# Editing a minibinder against the curamycin acyl carrier protein

A serine flanked by an aspartate and a leucine marks this site on the curamycin polyketide synthase acyl carrier protein, from Kitasatosporales. In such carrier proteins, this conserved serine holds the phosphopantetheine arm. All structures and changes in binding described here are computed, not measured.

Target: MSNGPLTFEELASVINSCAGVPVSGEELAGDPLRSFADLNVDSLGLLGIVAELERRYGIPLGTEAEQCASPHELLNFVNAQITSGV

Starting minibinder, 78 residues: SPNLLARIVNVIKPIPGLDGLEALEARGRELQAAFDAGSRDEQMRIAVDFVEEQKRFYGPEPARKFDALIKAVEKQFQ

Co-folded model of the target and the binder:
């Protein structure tokens, strides 16, 4: 079980493995407005990403995580959940 | 999508559950030939039935995730 914080490097790895989209942590960090749609990550891909993050961090992320529009939004949401312990 | 069953496996695989069997990947492979040979309607039925079948191995806690997955699968065929 991971303790965080979630980094763009780890998030990029999860996006690659769970959604099949080649992206680097540097690319994600460098473009805060880039959406999952821009990356060709569809709803099925995002469900996979969220499920894997829930597994790694041992916390439920819920519907709100599954509705994040961008990797920056998801990273911030996940790190907020880790910090709050909710 | 020709990779849909593998994508479904990747979504289910991280979900914790007492009935989450290592057979998940094997079952996906068993269904692959029928999926590949199927019409678009048959492909959707195979994929949805696969998710429904897997859902039965998990307790009630992850039911929302499986239901969301079914909807995402159906969207692939709309």
């Amino acid at each position: 079980m991971s303790n965080g914080p979630l980094t763009f490097e780890e998030l990029a790895s999860v996006i690659n493995s769970c959604a099949g989209v080649p992206v680097s942590g540097e690319e994600l960090a460098g473009d805060p407005l880039r959406s999952f749609a821009d990356l060709n990550v569809d709803s099925l891909g995002l469900l996979g990403i969220v499920a894997e993050l829930e597994r790694r961090y041992g916390i439920p992320l819920g519907t709100e995580a599954e509705q994040c529009a961008s990797p920056h939004e998801l990273l911030n949401f996940v790190n907020a959940q880790i910090t709050s312990g909710v | 999508s020709p990779n849909l069953l593998a994508r479904i496996v990747n979504v289910i695989k991280p979900i914790p559950g007492l009935d989450g069997l290592e057979a998940l990947e094997a079952r996906g492979r068993e269904l692959q030939a029928a999926f590949d040979a199927g019409s678009r309607d048959e492909q959707m039925r195979i994929a949805v039935d696969f998710v429904e079948e897997q859902k039965r191995f998990y307790g009630p806690e992850p039911a929302r995730k499986f239901d969301a997955l079914i909807k995402a699968v159906e969207k692939q065929f709309q």

The binder meets the target through helices 1 and 4. Each variant is made from, and compared with, the working design, meaning the best so far. Every edit is to the binder.

## Lys71 to Pro and Lys75 to Glu

Problem: Both lysines lie in helix 4. Lys71 has no steady target contact, and Lys75 grazes target Ser43. Is the variant predicted to bind less well than the starting design?

Solution: No, it is predicted to bind better and becomes the working design. Glu75 hydrogen-bonds to target Ser43, a carboxylate being a good acceptor for a hydroxyl, while Pro71 makes no steady contact. The edits arrive together, so neither can take the credit.

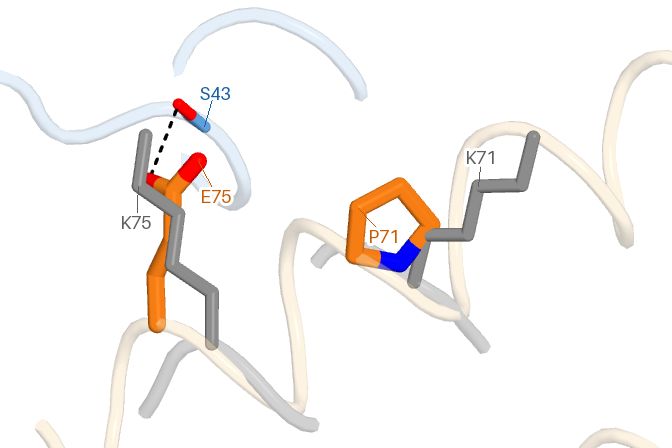
Lys75 to Glu and Lys71 to Pro are shown with target Ser43, with old side chains in gray, new ones in orange and target residues in blue. In every panel, a dashed line is a polar contact in that particular model; some don't hold up in repeat predictions, and the text doesn't count them.

## Arg64 to His and Lys65 to Asn

Problem: In helix 4, Arg64 lies against target Gly62, hydrogen-bonds to Thr63 and forms a salt bridge with Glu66. Binder Lys65 pairs with target Glu54 and Glu66. What is the call: keep, cut or indifferent?

Solution: Cut; predicted binding worsens. His64 has no steady contact, and Asn65 only brushes target Glu54. Shorter, largely neutral side chains probably lack the reach and charge this acidic patch calls for.

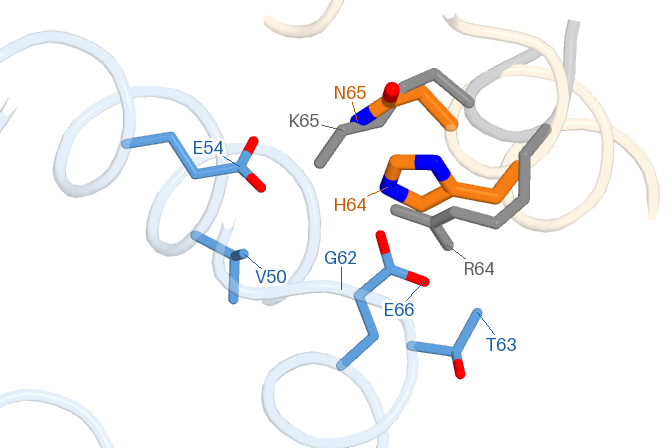
Arg64 to His and Lys65 to Asn are shown with target Glu54, Gly62, Thr63 and Glu66.

## Val11 to Ala and Leu69 to Val

Problem: Val11 in helix 1 rests on target Leu44, Leu47 and Gly48. Binder Leu69 in helix 4 also meets target Leu47. Do these edits improve predicted affinity?

Solution: No, predicted affinity drops, and both are discarded. Each new residue touches only target Leu47, and binder Pro14 loses its packing. Binder Lys13 gains a salt bridge to target Glu52 but nears the like charge of Arg55, while binder Gln76 picks up target Leu44. The smaller side chains probably underfill the hydrophobic contact.

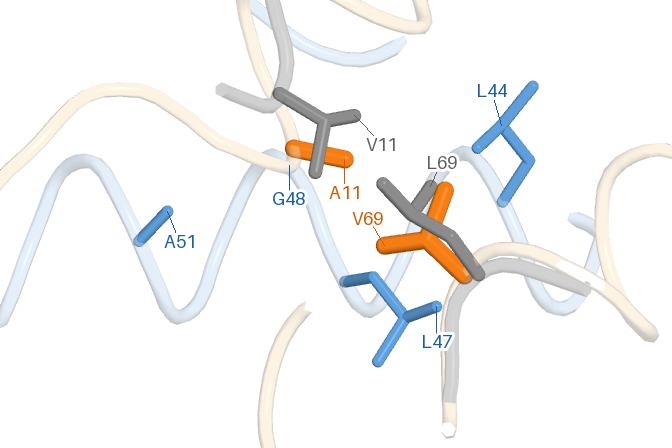
Val11 to Ala and Leu69 to Val are shown with target Leu44, Leu47, Gly48 and Ala51.

## Val11 to Arg and Lys65 to Arg

Problem: Val11 covers target Leu44, Leu47 and Gly48, and binder Lys65 bridges target Glu54 and Glu66. What happens to binding when both become arginine?

Solution: Predicted binding deteriorates sharply, so neither edit stays. Arg11 keeps the target's leucines but loses Gly48, and Arg65 pairs only with target Glu54. Binder Pro14 and Arg64 also lose some packing. A long, charged side chain probably fits the nonpolar patch poorly, though either edit may contribute.

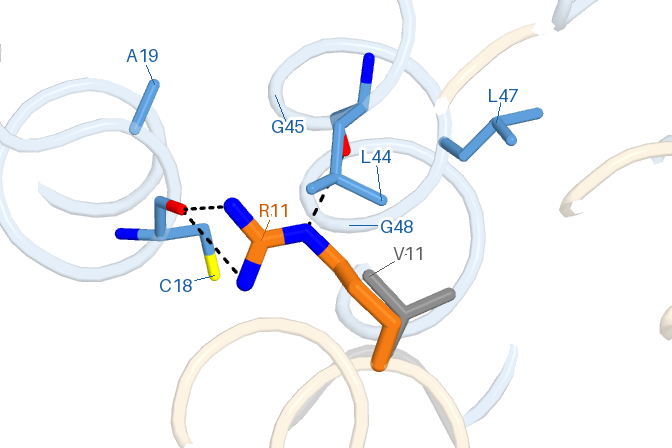
Val11 to Arg is shown with target residues including Leu44, Leu47 and Gly48.

## Pro14 to Glu and Ala72 to Leu

Problem: Pro14 in helix 1 sits against target Ala51, Glu52 and Arg55. Binder Ala72 in helix 4 touches target Ser43 and Leu44. Is this variant expected to bind less well than the working design?

Solution: Yes, far less well in the prediction, and it is dropped. Glu14 forms a salt bridge with target Arg55 but sits near the like charge of Glu52. Binder Leu72 trades target Leu44 for Leu47, and binder Ala68 and Glu75 lose their contacts. Repulsion and crowding may both outweigh the new salt bridge.

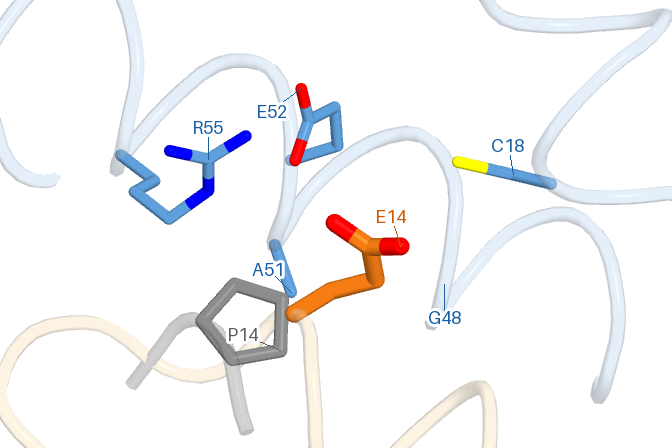
Pro14 to Glu is shown with target Cys18, Gly48, Ala51, Glu52 and Arg55.

## Val48 to Ile and Glu75 to Lys

Problem: Binder Val48 in helix 3 has no steady target contact, and Glu75 hydrogen-bonds to target Ser43. Keep, cut or indifferent?

Solution: Indifferent; computed binding is about flat, and the working design stands. Ile48 makes no steady contact, and Lys75 merely skims target Ser43. The hydrogen bond therefore seems dispensable, which cautions against crediting it with the earlier gain.

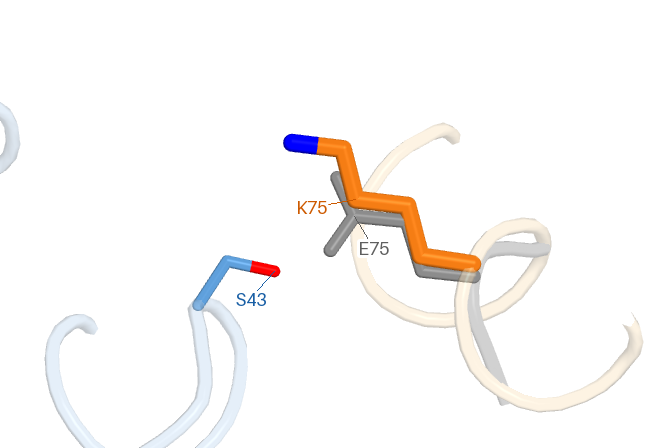
Glu75 to Lys is shown with target Ser43.

## Pro14 to Ala

Problem: The Pro14 ring lies against target Ala51, Glu52 and Arg55. Does alanine here improve predicted affinity?

Solution: Yes, predicted affinity improves, and Ala14 joins the working design. It touches only target Ala51, while binder Pro16, in the following loop, now rests on target Arg55. A small residue that suits a helix may let this stretch settle more comfortably. With a single edit, the gain belongs to this position.

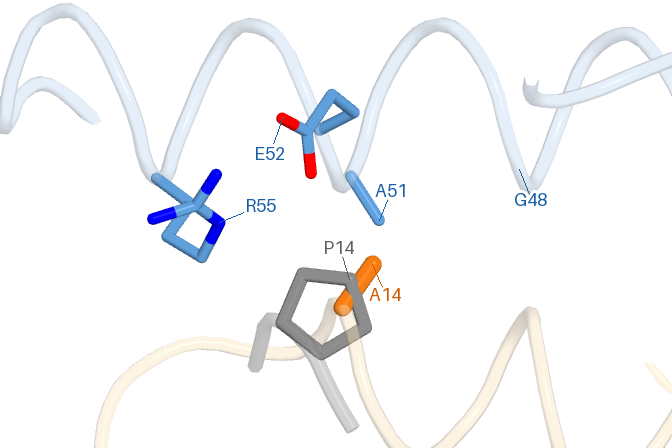
Pro14 to Ala is shown with target Gly48, Ala51, Glu52 and Arg55.

## Ala14 to Gln and Leu69 to Arg

Problem: Ala14 touches target Ala51, and binder Leu69 leans on target Leu47. What happens to binding with these edits?

Solution: Predicted binding falls steeply, and both are rejected. Gln14 only grazes target Cys18, Gly48 and Ala51, while binder Arg69 still meets target Leu47. Binder Val11 loses target Gly48, and binder Pro16 leaves target Glu54 and Arg55. Glutamine may push helix 1 away, and a charge beside leucine may add to the cost.

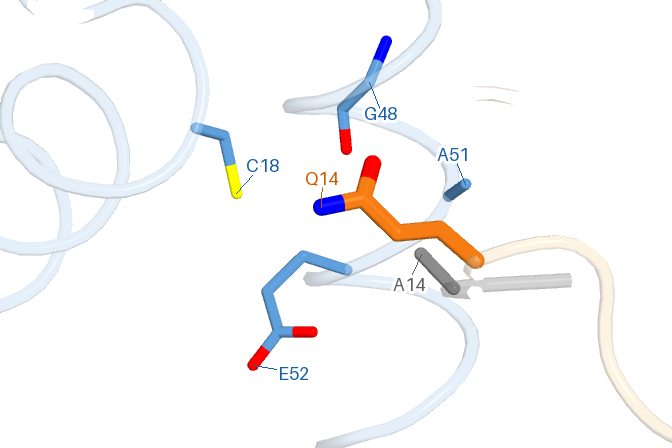
Ala14 to Gln is shown with target Cys18, Gly48, Ala51 and Glu52.

## Ala26 to Arg and Glu74 to Ala

Problem: Neither Ala26 in helix 2 nor Glu74 in helix 4 contacts the target steadily. Is the variant predicted to bind less well?

Solution: No, about as well in the prediction, and the working design is unchanged. Neither new residue makes a steady contact, which probably explains why the added positive charge matters little.

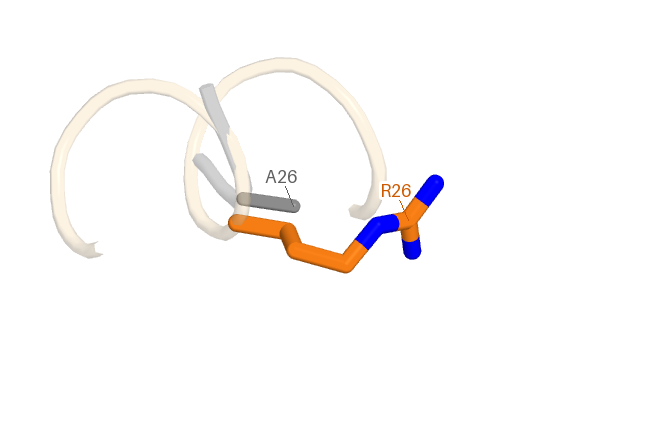
Ala26 to Arg is shown, with no target residue close enough to draw.

## Leu21 to Pro and Met44 to Leu

Problem: Binder Leu21 in helix 2 and binder Met44 in helix 3 have no steady target contacts. Keep, cut or indifferent?

Solution: Indifferent; predicted binding holds roughly level, and neither edit is carried forward. Both replacements also stay off the interface. Proline can disrupt a helix, but it seems tolerated here.

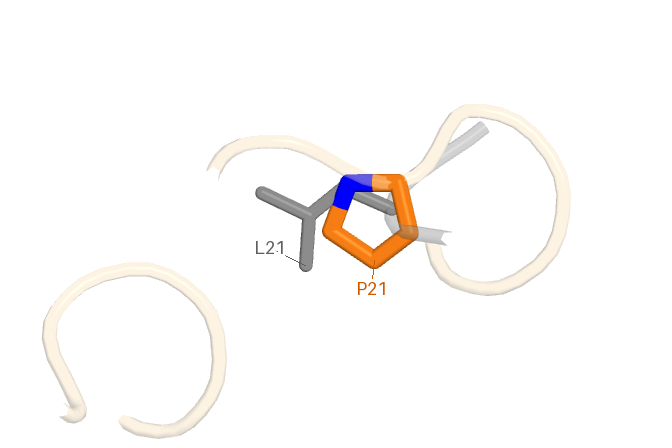
Leu21 to Pro is shown, with no target residue near enough to appear.

## Val11 to Gln and Ala14 to Trp

Problem: Along helix 1, Val11 meets target Leu44, Leu47 and Gly48, and binder Ala14 meets target Ala51. Does this pair of edits raise predicted affinity?

Solution: No, predicted affinity drops a long way, and the pair is discarded. Gln11 hydrogen-bonds to the backbone of target Leu44 and Gly48 but gives up Leu47. Binder Trp14 spreads over target Cys18, Ala51 and Glu52, while binder Pro16 loses target Glu54 and Arg55. The new contacts probably come at the expense of a close fit.

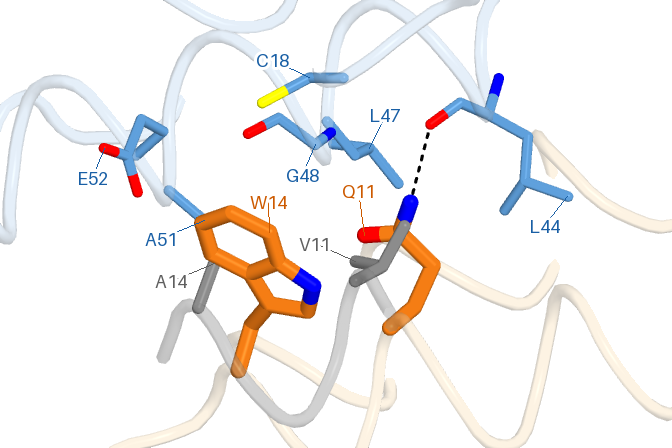
Val11 to Gln and Ala14 to Trp are shown with target Cys18, Leu44, Leu47, Gly48, Ala51 and Glu52.

## Arg40 to Lys and Pro62 to Phe

Problem: Binder Arg40 in helix 3 and binder Pro62 in helix 4 make no steady contact with the target. What happens to binding when both are replaced?

Solution: Predicted binding improves, and both edits enter the working design. Neither Lys40 nor Phe62 contacts the target steadily, so the contacts do not explain the gain. An effect on the binder's own fold is possible.

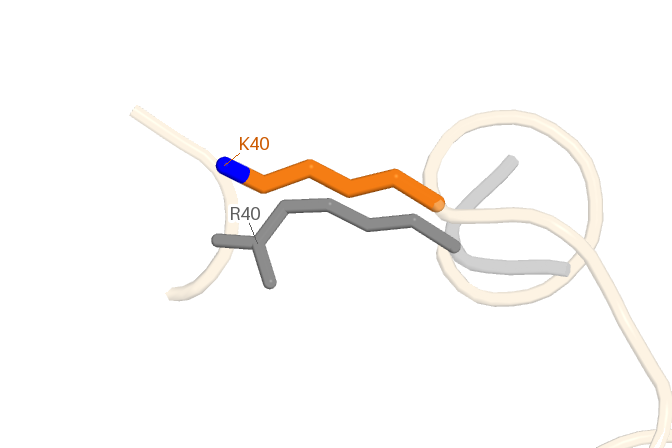
Arg40 to Lys is shown, with no target residue close enough to draw.

## Ala68 to Leu

Problem: Ala68 in helix 4 sits against target Leu47. Is the leucine variant expected to bind less well than the working design?

Solution: Yes, less well in the prediction, so alanine stays. Leu68 still touches target Leu47, but binder Arg64, a helical turn away, loses its packing on target Gly62. The extra bulk gains no new partner and probably nudges helix 4 out of place.

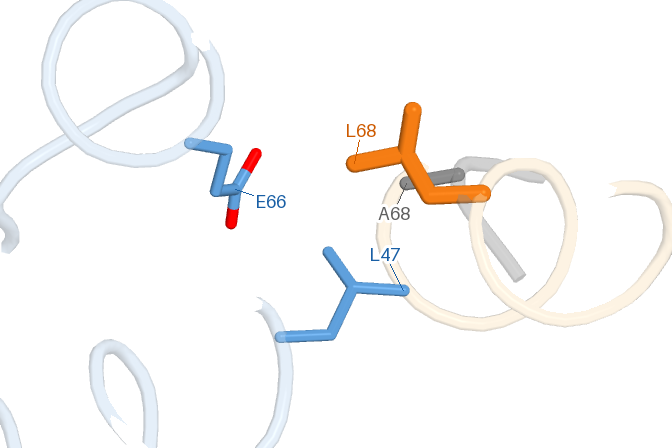
Ala68 to Leu is shown with target Leu47 and Glu66.

## Val11 to Phe

Problem: Val11 nestles against target Leu44, Leu47 and Gly48. What is the call on phenylalanine: keep, cut or indifferent?

Solution: Cut; predicted binding is far worse. Phe11 touches target Leu47 and Ala51 but loses Leu44 and Gly48. Binder Pro16 and Leu69 lose their contacts too. This lone edit suggests that hydrophobicity is not enough: the ring seems too large for the space valine fills.

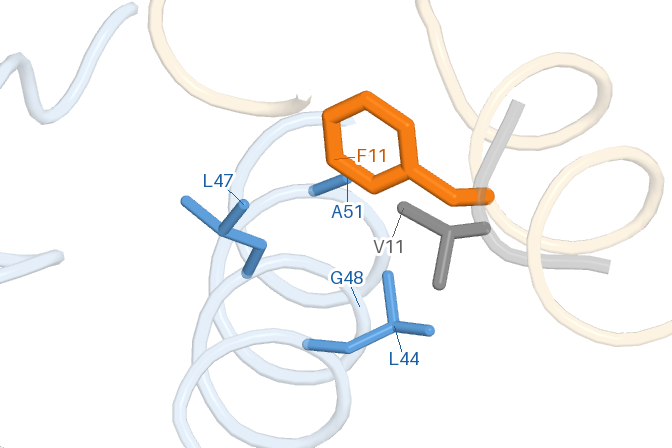
Val11 to Phe is shown with target Leu44, Leu47, Gly48 and Ala51.

## Leu4 to Trp and Arg64 to His

Problem: Leu4 in helix 1 brushes target Leu44, and binder Arg64 engages target Gly62, Thr63 and Glu66. Do these edits improve predicted affinity?

Solution: No, predicted affinity falls greatly, and neither is kept. Trp4 only grazes target Asp42, and binder His64 again has no steady contact. Both variants carrying His64 fare worse, which points toward a need for arginine's reach and charge, although neither isolates the edit.

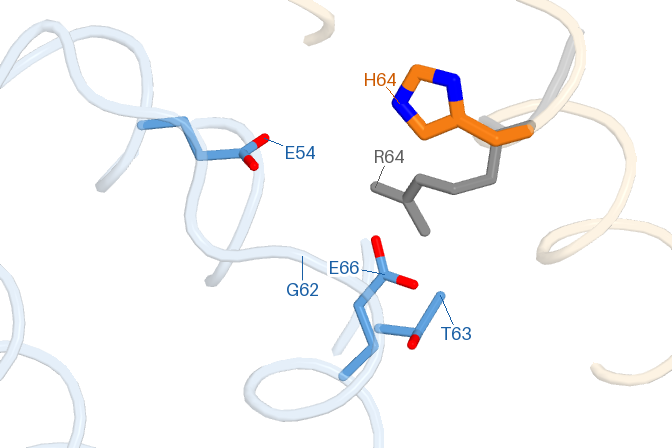
Arg64 to His is shown with target Glu54, Gly62, Thr63 and Glu66.

## Val11 to Ala and Lys65 to Leu

Problem: Val11 rests on target Leu44, Leu47 and Gly48, while binder Lys65 forms salt bridges with target Glu54 and Glu66. What happens to binding with these edits?

Solution: Predicted binding deteriorates severely, and the variant is dropped. Its placement on the target is too uncertain to assign contacts. Shrinking a hydrophobic anchor while removing a charged one plausibly weakens both helices' hold.

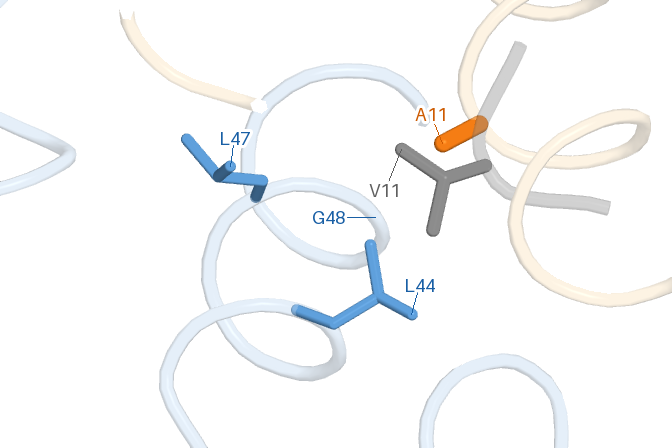
Val11 to Ala is shown with target Leu44, Leu47 and Gly48.

## Arg7 to Ile and Ile15 to Lys

Problem: Arg7 in helix 1 forms a salt bridge with target Asp42 and lies along Leu44. Binder Ile15, in the following loop, skims target Ala51. Is the variant predicted to bind less well?

Solution: Yes, far less well in the prediction, and the working design stands. No reliable bound arrangement emerges. Isoleucine cannot supply the salt bridge, and Lys15 may unsettle the loop, but these remain inferences.

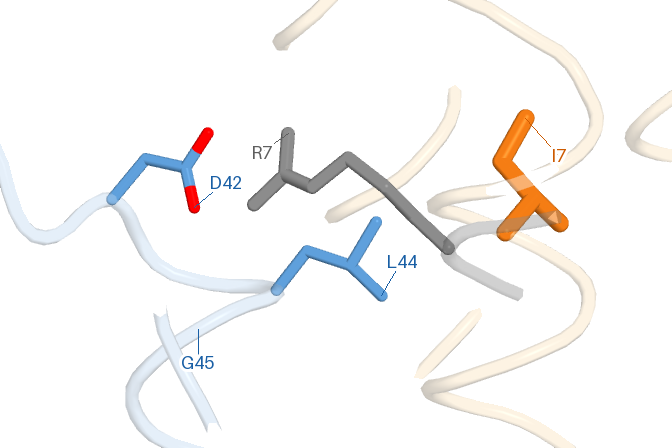
Arg7 to Ile is shown with target Asp42, Leu44 and Gly45, with the variant laid onto the earlier design's pose.

## The resulting design

The best design carries Ala14, Lys40, Phe62, Pro71 and Glu75. It is predicted to bind far better than the starting design, with a confidently modelled interface.

Final sequence: SPNLLARIVNVIKAIPGLDGLEALEARGRELQAAFDAGSKDEQMRIAVDFVEEQKRFYGPEFARKFDALIPAVEEQFQ

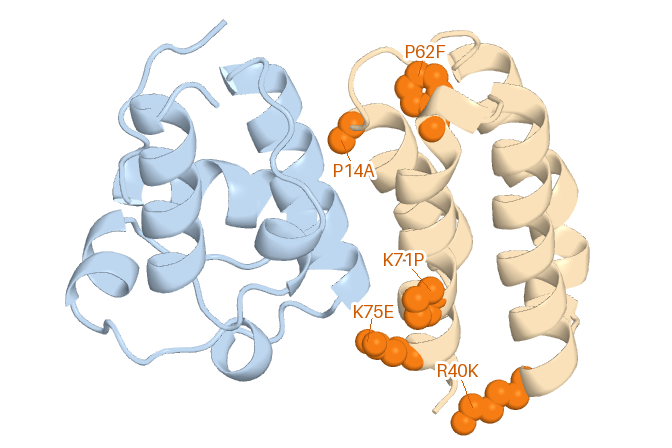
The whole final complex is shown with the target in pale blue, the binder in pale orange and side chains that differ from the start as orange spheres.

## What this target wants from a binder

The predictions favor compact nonpolar side chains at the center. Binder Val11 fits target Leu44, Leu47 and Gly48, and every variant replacing it fares worse. Binder Ala14 suits target Ala51 and leaves binder Pro16 resting on target Glu54 and Arg55. On helix 4, Ala68 and Leu69 meet target Leu47, and binder Ala72 meets target Ser43 and Leu44.

At the edges, they favor long, positive side chains: binder Arg7 for target Asp42, binder Arg64 for target Thr63 and Glu66, and binder Lys65 for target Glu54 and Glu66. That evidence comes from paired edits. Binder Glu75 and Gln76 hydrogen-bond to target Ser43 and Asp42 respectively, though the first bond seems optional and the second is untested.

The predictions argue against extra bulk at binder positions 11 and 68, and probably 14 and 72. They also argue against shrinking Val11, placing charge on the leucine patch, or removing the positive partners of the target's acidic residues.